Replacements in a minibinder against a bacterial Nudix hydrolase domain-containing protein

Target sequence: MIRIDFYELQEYQSYELTFVIICAVYKKQWVFVRHKDRNTWEIPGGHIEVGETPDEAAKREIYEETGAIKHNLKAICDYSVESANGKRYGRLYYGQIEAFKGELEYEIEEIMFSDEWPSRLTYADIQPVLLEEVKRRIRSEDKETVNKM

Starting binder sequence: MIFKDENGEPYKIYTLHARWKDGSGPANIEFFSKVNPDSPDYEEQLREAEARARRLAEENGLDYVSLS

Predicted complex (target, then binder):
């Protein structure tokens, strides 16, 4: 059984982040990527490398996996995934891509732009839950902005 | 437009323009494929890109619209 929990961004965390996930849009469509060795789709992301901040990892991963060269990334929240093998923590970003380099990184075979999830997902039990939370939080921010007008 | 990869091999980035079979709207897939106009394999390379685009549409529940 997999359990997913969400955490508010804090200056200091009691847990160690090992992943970043970027729920990215381009021209108002979600961005999904397929690795060369897989027949499944996923949201851009990856491990935080030694010496990187989460923000640095997110900027590196979105570039490496999509070729995005102009974008706005916003940290949304943290999440944990708990399974029989332990508990891991990641940071969720919302990314608005404006331009691409025009080249794909060699690890990524295809990029899909769609309002709908592809049918074959690498992390079917995890990433749809994460994307829905990002959507929920972005919608709340929009309502808050409108109310302040 | 034709680009060169890190090994100097020419390729093109294609966009499969497609739509979900269930009518929920457009889905576009970008991929790159070898294409060298100076190669004796040039026509086969074009056919391979088209064949790949049609496989992508079928595998993902999409109706093929065009390849560019």
């Amino acid at each position: 059984m997999i359990r997913i929990d969400f955490y508010e961004l804090q200056e200091y965390q009691s847990y160690e982040l090992t992943f970043v996930i970027i729920c990215a849009v381009y021209k108002k469509q979600w961005v999904f990527v397929r690795h060369k060795d897989r027949n499944t789709w996923e949201i851009p992301g990856g491990h935080i490398e030694v010496g990187e901040t989460p923000d640095e990892a997110a900027k590196r991963e979105i570039y490496e996996e999509t070729g995005a060269i102009k974008h706005n990334l916003k940290a949304i929240c943290d999440y944990s995934v708990e399974s029989a093998n332990g508990k891991r923590y990641g940071r969720l970003y919302y990314g608005q891509i404006e331009a691409f380099k025009g080249e794909l990184e060699y690890e990524i075979e295809e990029i899909m732009f769609s309002d709908e999830w592809p049918s074959r997902l690498t992390y079917a039990d995890i990433q749809p839950v994460l994307l829905e939370e990002v959507k929920r939080r972005i919608r709340s921010e929009d309502k808050e902005t409108v109310n302040k007008m | 437009m034709i680009f060169k990869d890190e090994n100097g091999e020419p390729y093109k980035i294609y966009t499969l323009h497609a739509r979900w079979k269930d009518g929920s709207g457009p889905a576009n897939i970008e991929f790159f494929s070898k294409v060298n106009p100076d190669s004796p394999d040039y026509e086969e390379q074009l056919r391979e890109a088209e064949a790949r685009a049609r496989r992508l549409a079928e595998e993902n529940g999409l109706d093929y619209v065009s390849l560019s």

All structures and binding effects described here come from computer prediction, not from laboratory measurement.

Mutant 1. Q: Is a binder with methionine in place of Ala27 and aspartate in place of Ile29 predicted to bind better or worse than the working design, initially the starting sequence? A: Far worse, with no reliable pose. Both positions lie in binder strand 3, where Ala27 grazes the target's Phe113 and Ser114, and Ile29 nestles against its Trp41, Glu110 and Met112. A negative charge probably suits that greasy, partly acidic patch poorly, but the replacements are not tested separately.

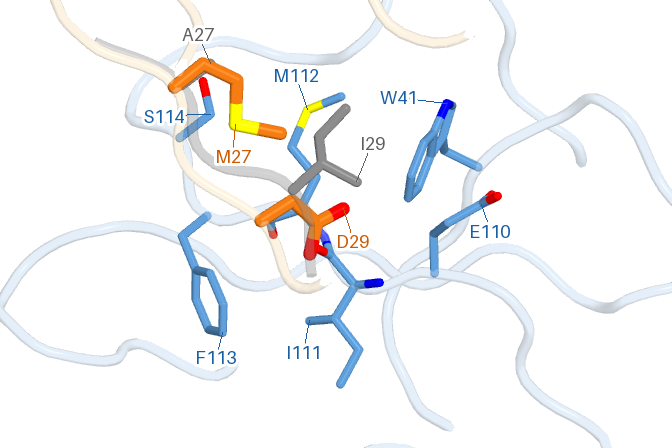
Aspartate in place of Ile29 and methionine in place of Ala27, laid onto the earlier pose near target Trp41, Met112 and Phe113, with old side chains gray, new ones orange and target residues blue. Dashes in these pictures mark polar contacts in a single prediction; a bond that most other predictions lack is treated as absent in the text.

Mutant 2. Q: Does serine in place of Ala27 undermine the working design's predicted binding? A: Yes, severely, leaving the pose uncertain. Alanine's slight contact with the target does not explain so large a loss from one added hydroxyl.

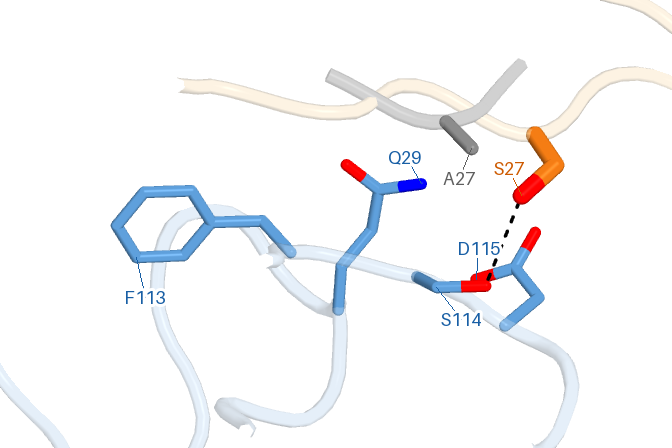
Serine in place of Ala27, near target Phe113 and Ser114.

Mutant 3. Q: What is the predicted consequence of serine in place of Trp20? A: Greatly reduced binding, without a dependable pose. From binder strand 2, the tryptophan lies against the target's Met112, Ser114, Glu116 and Trp117 and hydrogen-bonds to Ser114. Serine is presumably too small to cover that surface.

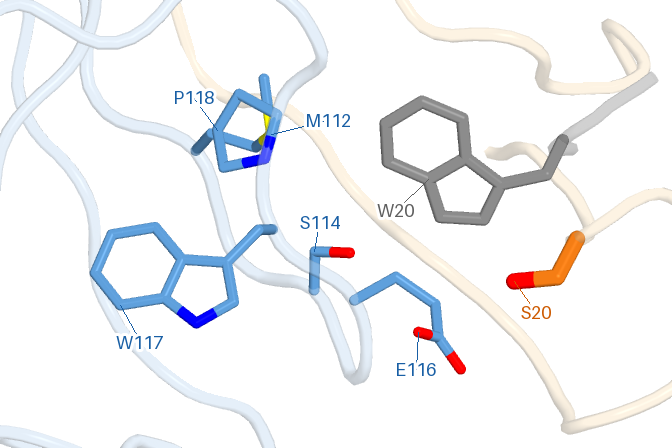
Serine in place of Trp20, near target Met112, Ser114 and Trp117.

Mutant 4. Q: With glutamate in place of Ile29 and isoleucine in place of Arg52, is predicted binding better or worse? A: It drops sharply, and no convincing pose emerges. Arg52, in binder helix 1, forms salt bridges with the target's Glu109 and Glu110 and hydrogen-bonds to the Glu109 backbone. The mutant removes that positive charge and puts an acid at Ile29's site beside Glu110; either could be responsible.

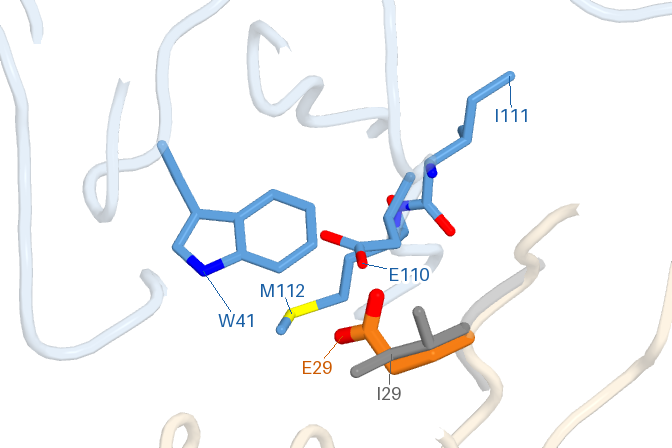
Glutamate in place of Ile29, laid onto the earlier pose near target Trp41, Glu110 and Met112.

Mutant 5. Q: Does glutamate in place of Arg52 undermine the modelled interface? A: Yes, badly, and the binder's placement becomes unreliable. Reversing the charge likely turns attraction to the target's Glu109 and Glu110 into repulsion.

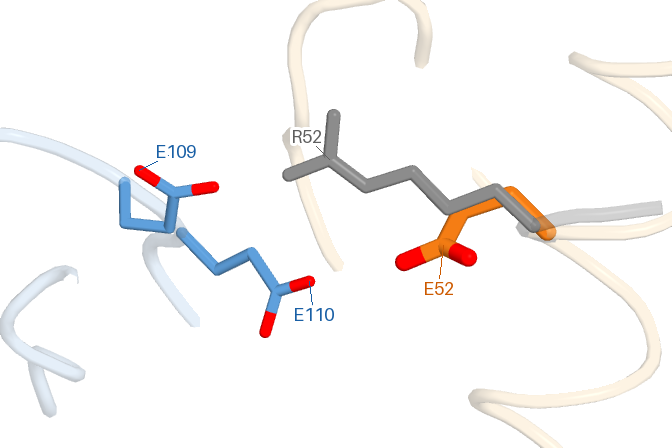
Glutamate in place of Arg52, near target Glu109 and Glu110.

Mutant 6. Q: What does leucine in place of Arg52 do to predicted binding? A: It greatly reduces it, with no settled pose. Leucine is uncharged, so repulsion cannot be the whole story at this position. Arginine's salt bridges and hydrogen bond appear to matter in themselves.

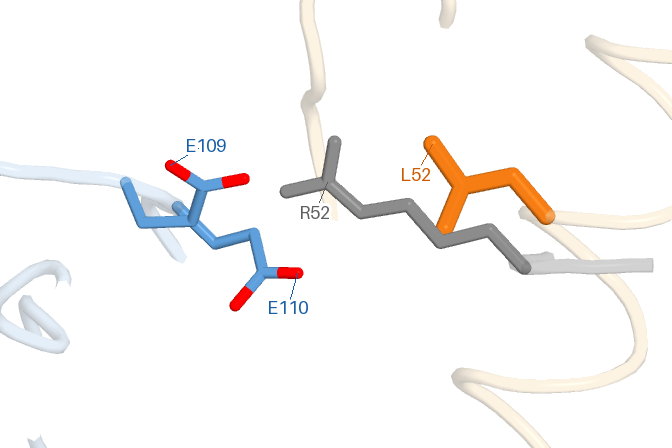
Leucine in place of Arg52, near target Glu109 and Glu110.

Mutant 7. Q: Is a binder with alanine in place of Glu30 expected to bind better or worse? A: Better, and it becomes the working design. This strand 3 position keeps its backbone hydrogen bond with the target's Ile111, while losing contact with target Phe113. The strand pairing seems to be what counts, and shedding a negative charge near an acidic target may help.

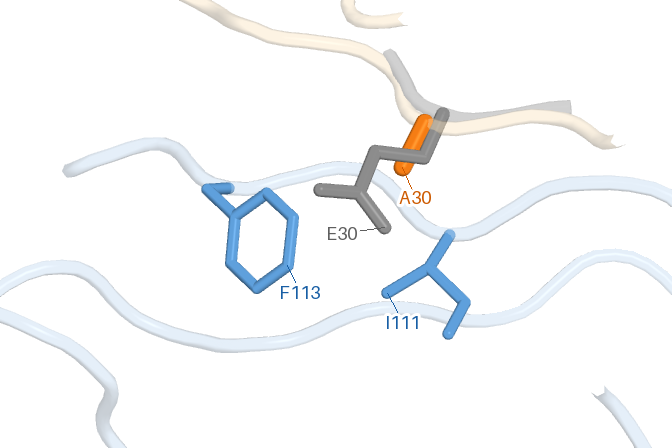
Alanine in place of Glu30, near target Ile111 and Phe113.

Mutant 8. Q: Do threonines in place of Arg52 and Asn60 undermine predicted binding? A: Yes, heavily, with no trustworthy pose. Asn60, also in helix 1, hydrogen-bonds to the target's Trp41 and rests against that residue and Met112. Shorter threonine may not reach them, but losing Arg52 could account for the result alone.

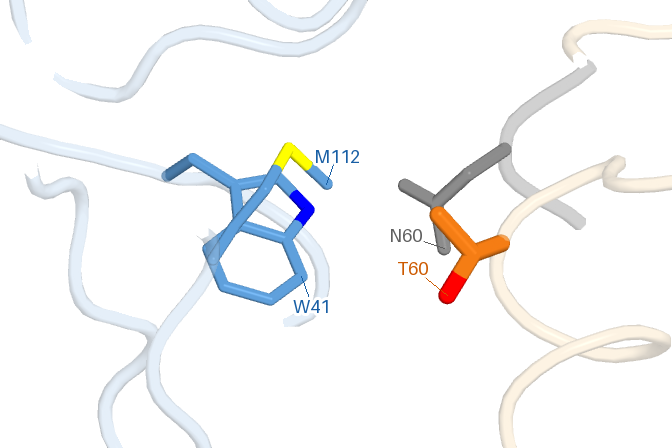
Threonine in place of Asn60, near target Trp41 and Met112.

Mutant 9. Q: What is the computed effect of phenylalanine in place of Leu56? A: Much weaker binding and an unresolved pose. Leu56 sits between Arg52 and Asn60 on the binder's helix, against the target's Glu110. A rigid ring may fit that space poorly.

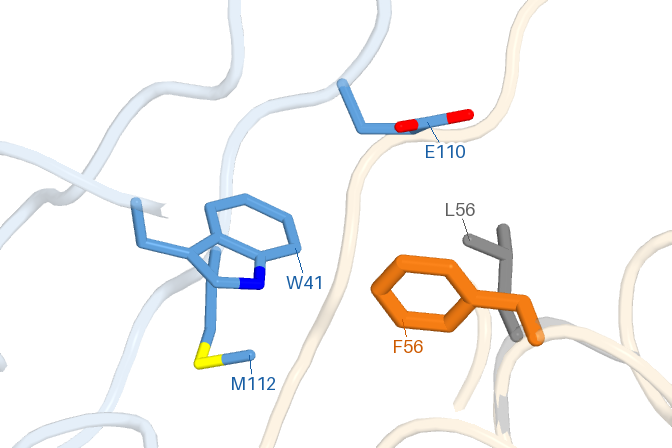
Phenylalanine in place of Leu56, laid onto the earlier pose near target Trp41, Glu110 and Met112.

Mutant 10. Q: Does tyrosine in place of Ile29 make predicted binding better or worse? A: Far worse, without a credible pose. Tyrosine offers ample nonpolar surface to the target's Trp41 and Met112, so the site probably depends on isoleucine's compact shape as well as its greasiness.

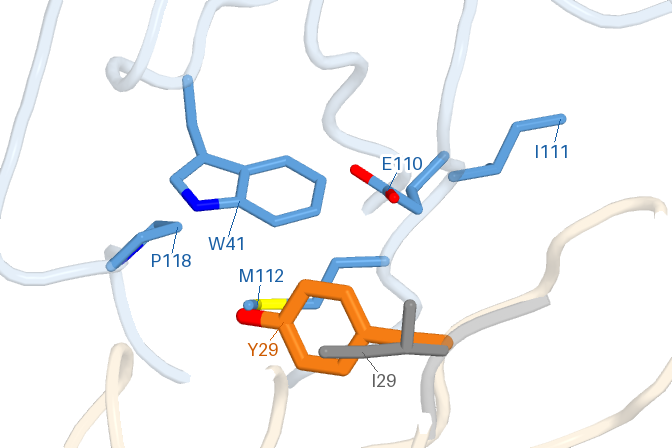
Tyrosine in place of Ile29, laid onto the earlier pose near target Trp41, Glu110 and Met112.

Mutant 11. Q: Does arginine in place of Leu56 undermine the working design? A: Yes, predicted binding falls steeply and the pose is in doubt. Although arginine could in principle pair with the target's Glu110, leucine's close fit seems more valuable. Like phenylalanine, arginine may simply be too large.

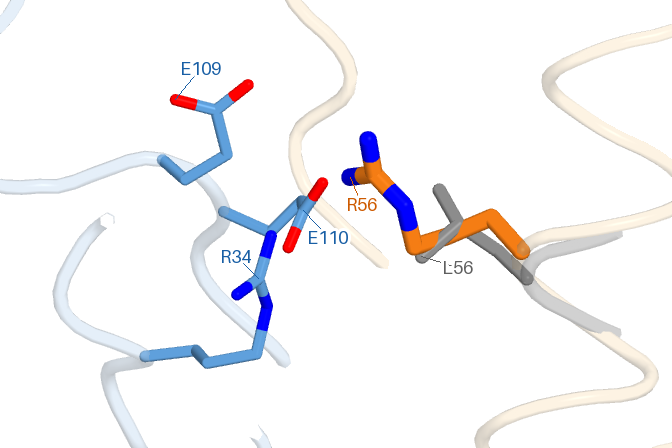
Arginine in place of Leu56, laid onto the earlier pose near target Arg34, Glu109 and Glu110.

Mutant 12. Q: What follows for predicted binding from leucine in place of Ile13? A: It is reduced. Both side chains reach from binder strand 2 to the target's loop residue Gly102, so the contacts do not explain the difference. Isoleucine's greater preference for strands might contribute.

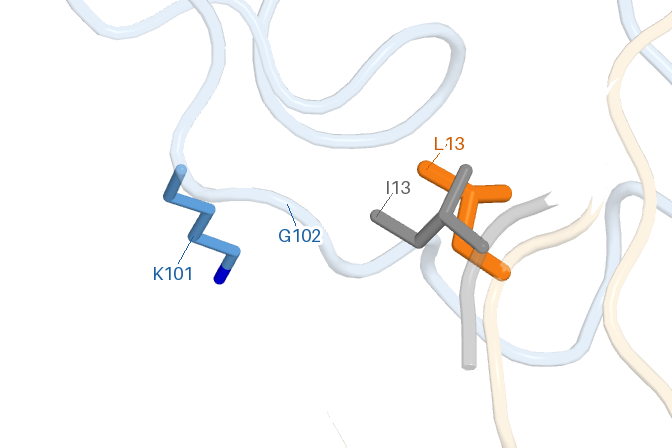
Leucine in place of Ile13, near target Lys101 and Gly102.

Mutant 13. Q: With arginine in place of Phe3 and aspartate in place of Gly61, is binding expected to be better or worse? A: Better, and both replacements enter the working design. Arginine, in binder strand 1, keeps phenylalanine's contact with the target's Gly102. Aspartate, in a binder loop, brushes target Ser119, where glycine had no steady contact. These small differences neither explain the gain nor show which replacement supplies it.

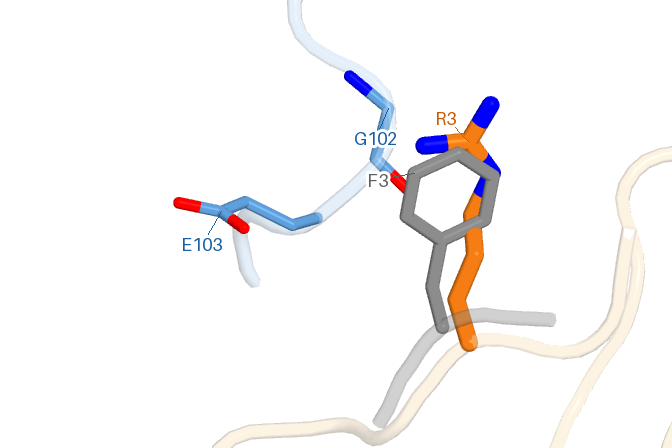
Arginine in place of Phe3, near target Gly102 and Glu103.

Mutant 14. Q: Does phenylalanine in place of Leu56 undermine this updated working design? A: Yes, predicted binding again falls a long way, with no firm pose. The gains elsewhere apparently do not make room for a ring where leucine meets the target's Glu110.

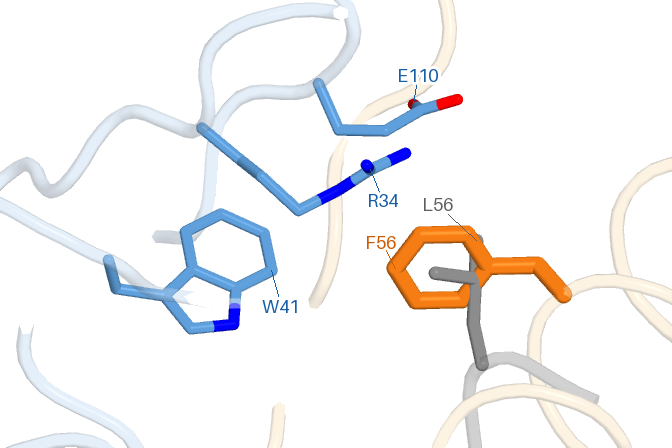
Phenylalanine in place of Leu56, near target Arg34, Trp41 and Glu110.

Mutant 15. Q: What is the modelled consequence of glutamine in place of Phe32? A: Enhanced binding, so the replacement is carried forward. In the working design, this strand 3 phenylalanine only skims the target's Glu109. Glutamine lies against target Leu104 and hydrogen-bonds to its backbone, something phenylalanine's ring cannot do. Binder Tyr11 and Ile13 also gain contact with target Glu103, Tyr11 with a hydrogen bond, suggesting a closer fit along this loop.

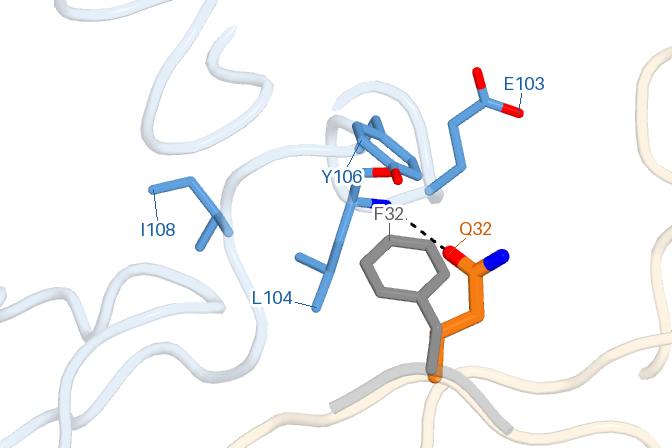
Glutamine in place of Phe32, near target Glu103 and Leu104.

Mutant 16. Q: With leucine in place of Asn28 and arginine in place of Asp61, is predicted binding better or worse? A: Far worse, and no pose is well supported. Asn28, in strand 3, pairs backbone to backbone with the target's Phe113 and leans against it, while Asp61 only brushes target Ser119. Disturbed strand pairing is plausible, but leucine retains the backbone groups, and the charge reversal could also be responsible.

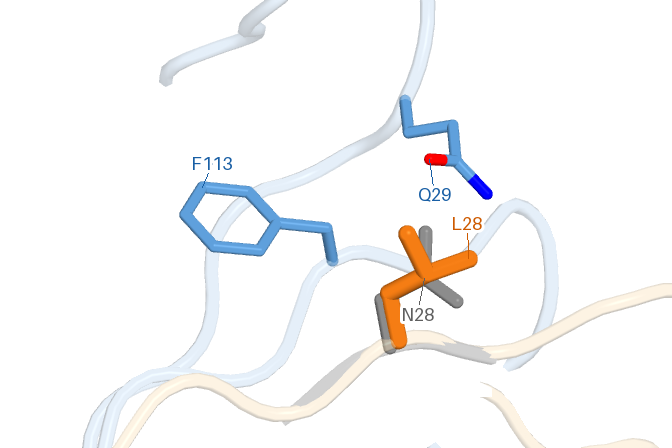
Leucine in place of Asn28, laid onto the earlier pose near target Gln29 and Phe113.

Mutant 17. Q: Do lysine in place of Tyr11 and aspartate in place of Glu59 undermine predicted binding? A: No, the mutant keeps pace, though it is not adopted. In strand 2, lysine trades tyrosine's packing against target Glu103, and its hydrogen bonds to that residue and the Gly102 backbone, for a salt bridge with Glu103. In the helix, aspartate loses a faint contact with target Arg120. Binder Arg3, Ile13 and Gln32 gain contacts with the target's Lys101 backbone, Leu104 and Glu103 respectively, so gains and losses may cancel.

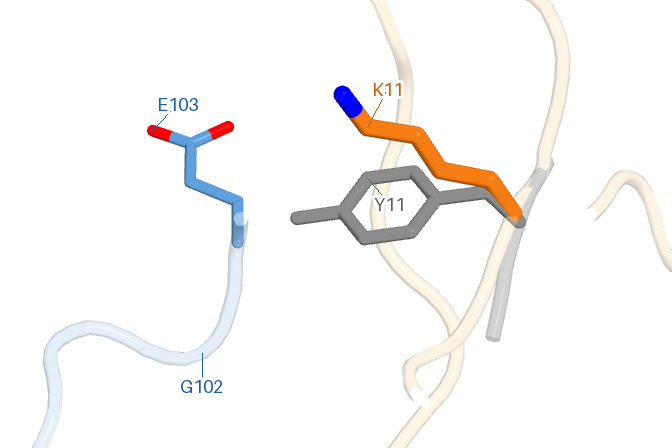
Lysine in place of Tyr11, near target Gly102 and Glu103.

Mutant 18. Q: What is the predicted effect of glutamate in place of Ala27? A: Greatly reduced binding, with no secure pose. Alanine has little contact with the target's Phe113 and Ser114, yet serine fares badly here too. The position may need a very small, nonpolar side chain beside the paired strands.

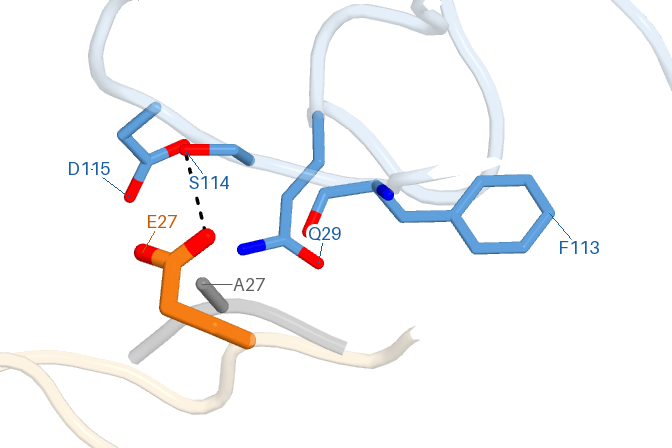
Glutamate in place of Ala27, near target Phe113, Ser114 and Asp115.

The best design overall is mutant 15, which carries arginine in place of Phe3, alanine in place of Glu30, glutamine in place of Phe32 and aspartate in place of Gly61. It is predicted to bind far better than the starting binder, with a confidently modelled interface.

Final binder sequence: MIRKDENGEPYKIYTLHARWKDGSGPANIAFQSKVNPDSPDYEEQLREAEARARRLAEENDLDYVSLS

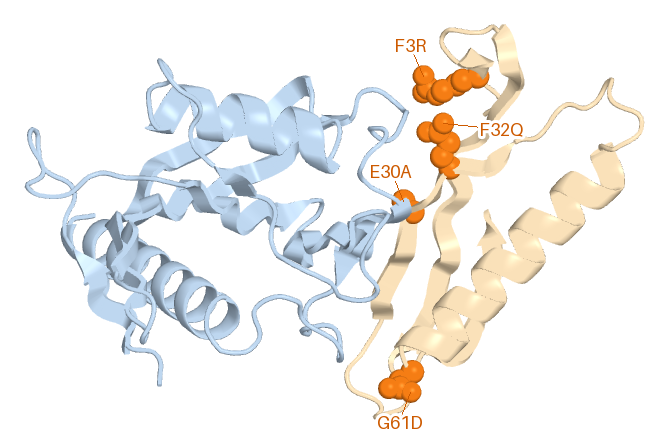
The whole final complex, with the target pale blue, the binder pale orange and side chains that differ from the start as orange spheres.

For this target, the predictions favor a binder strand that pairs through positions 28 and 30 with the backbone of target Phe113 and Ile111, with alanine preferred to glutamate at 30. Around that strand they favor a broad aromatic at binder position 20 over target Met112 and Trp117, compact isoleucine at 29 against target Trp41 and Met112, leucine at 56 against target Glu110, and arginine at 52 bridging target Glu109 and Glu110. Binder Asn60 hydrogen-bonds to target Trp41, though its contribution is not isolated.

Along the target loop from Gly102 to Leu104, the predictions favor hydrogen-bonding glutamine at binder position 32 and isoleucine over leucine at 13, with some latitude at 3 and 11. They disfavor removing the binder's positive charge at 52, shrinking Trp20, enlarging Ile29 or Leu56, and putting larger or polar side chains in place of Ala27.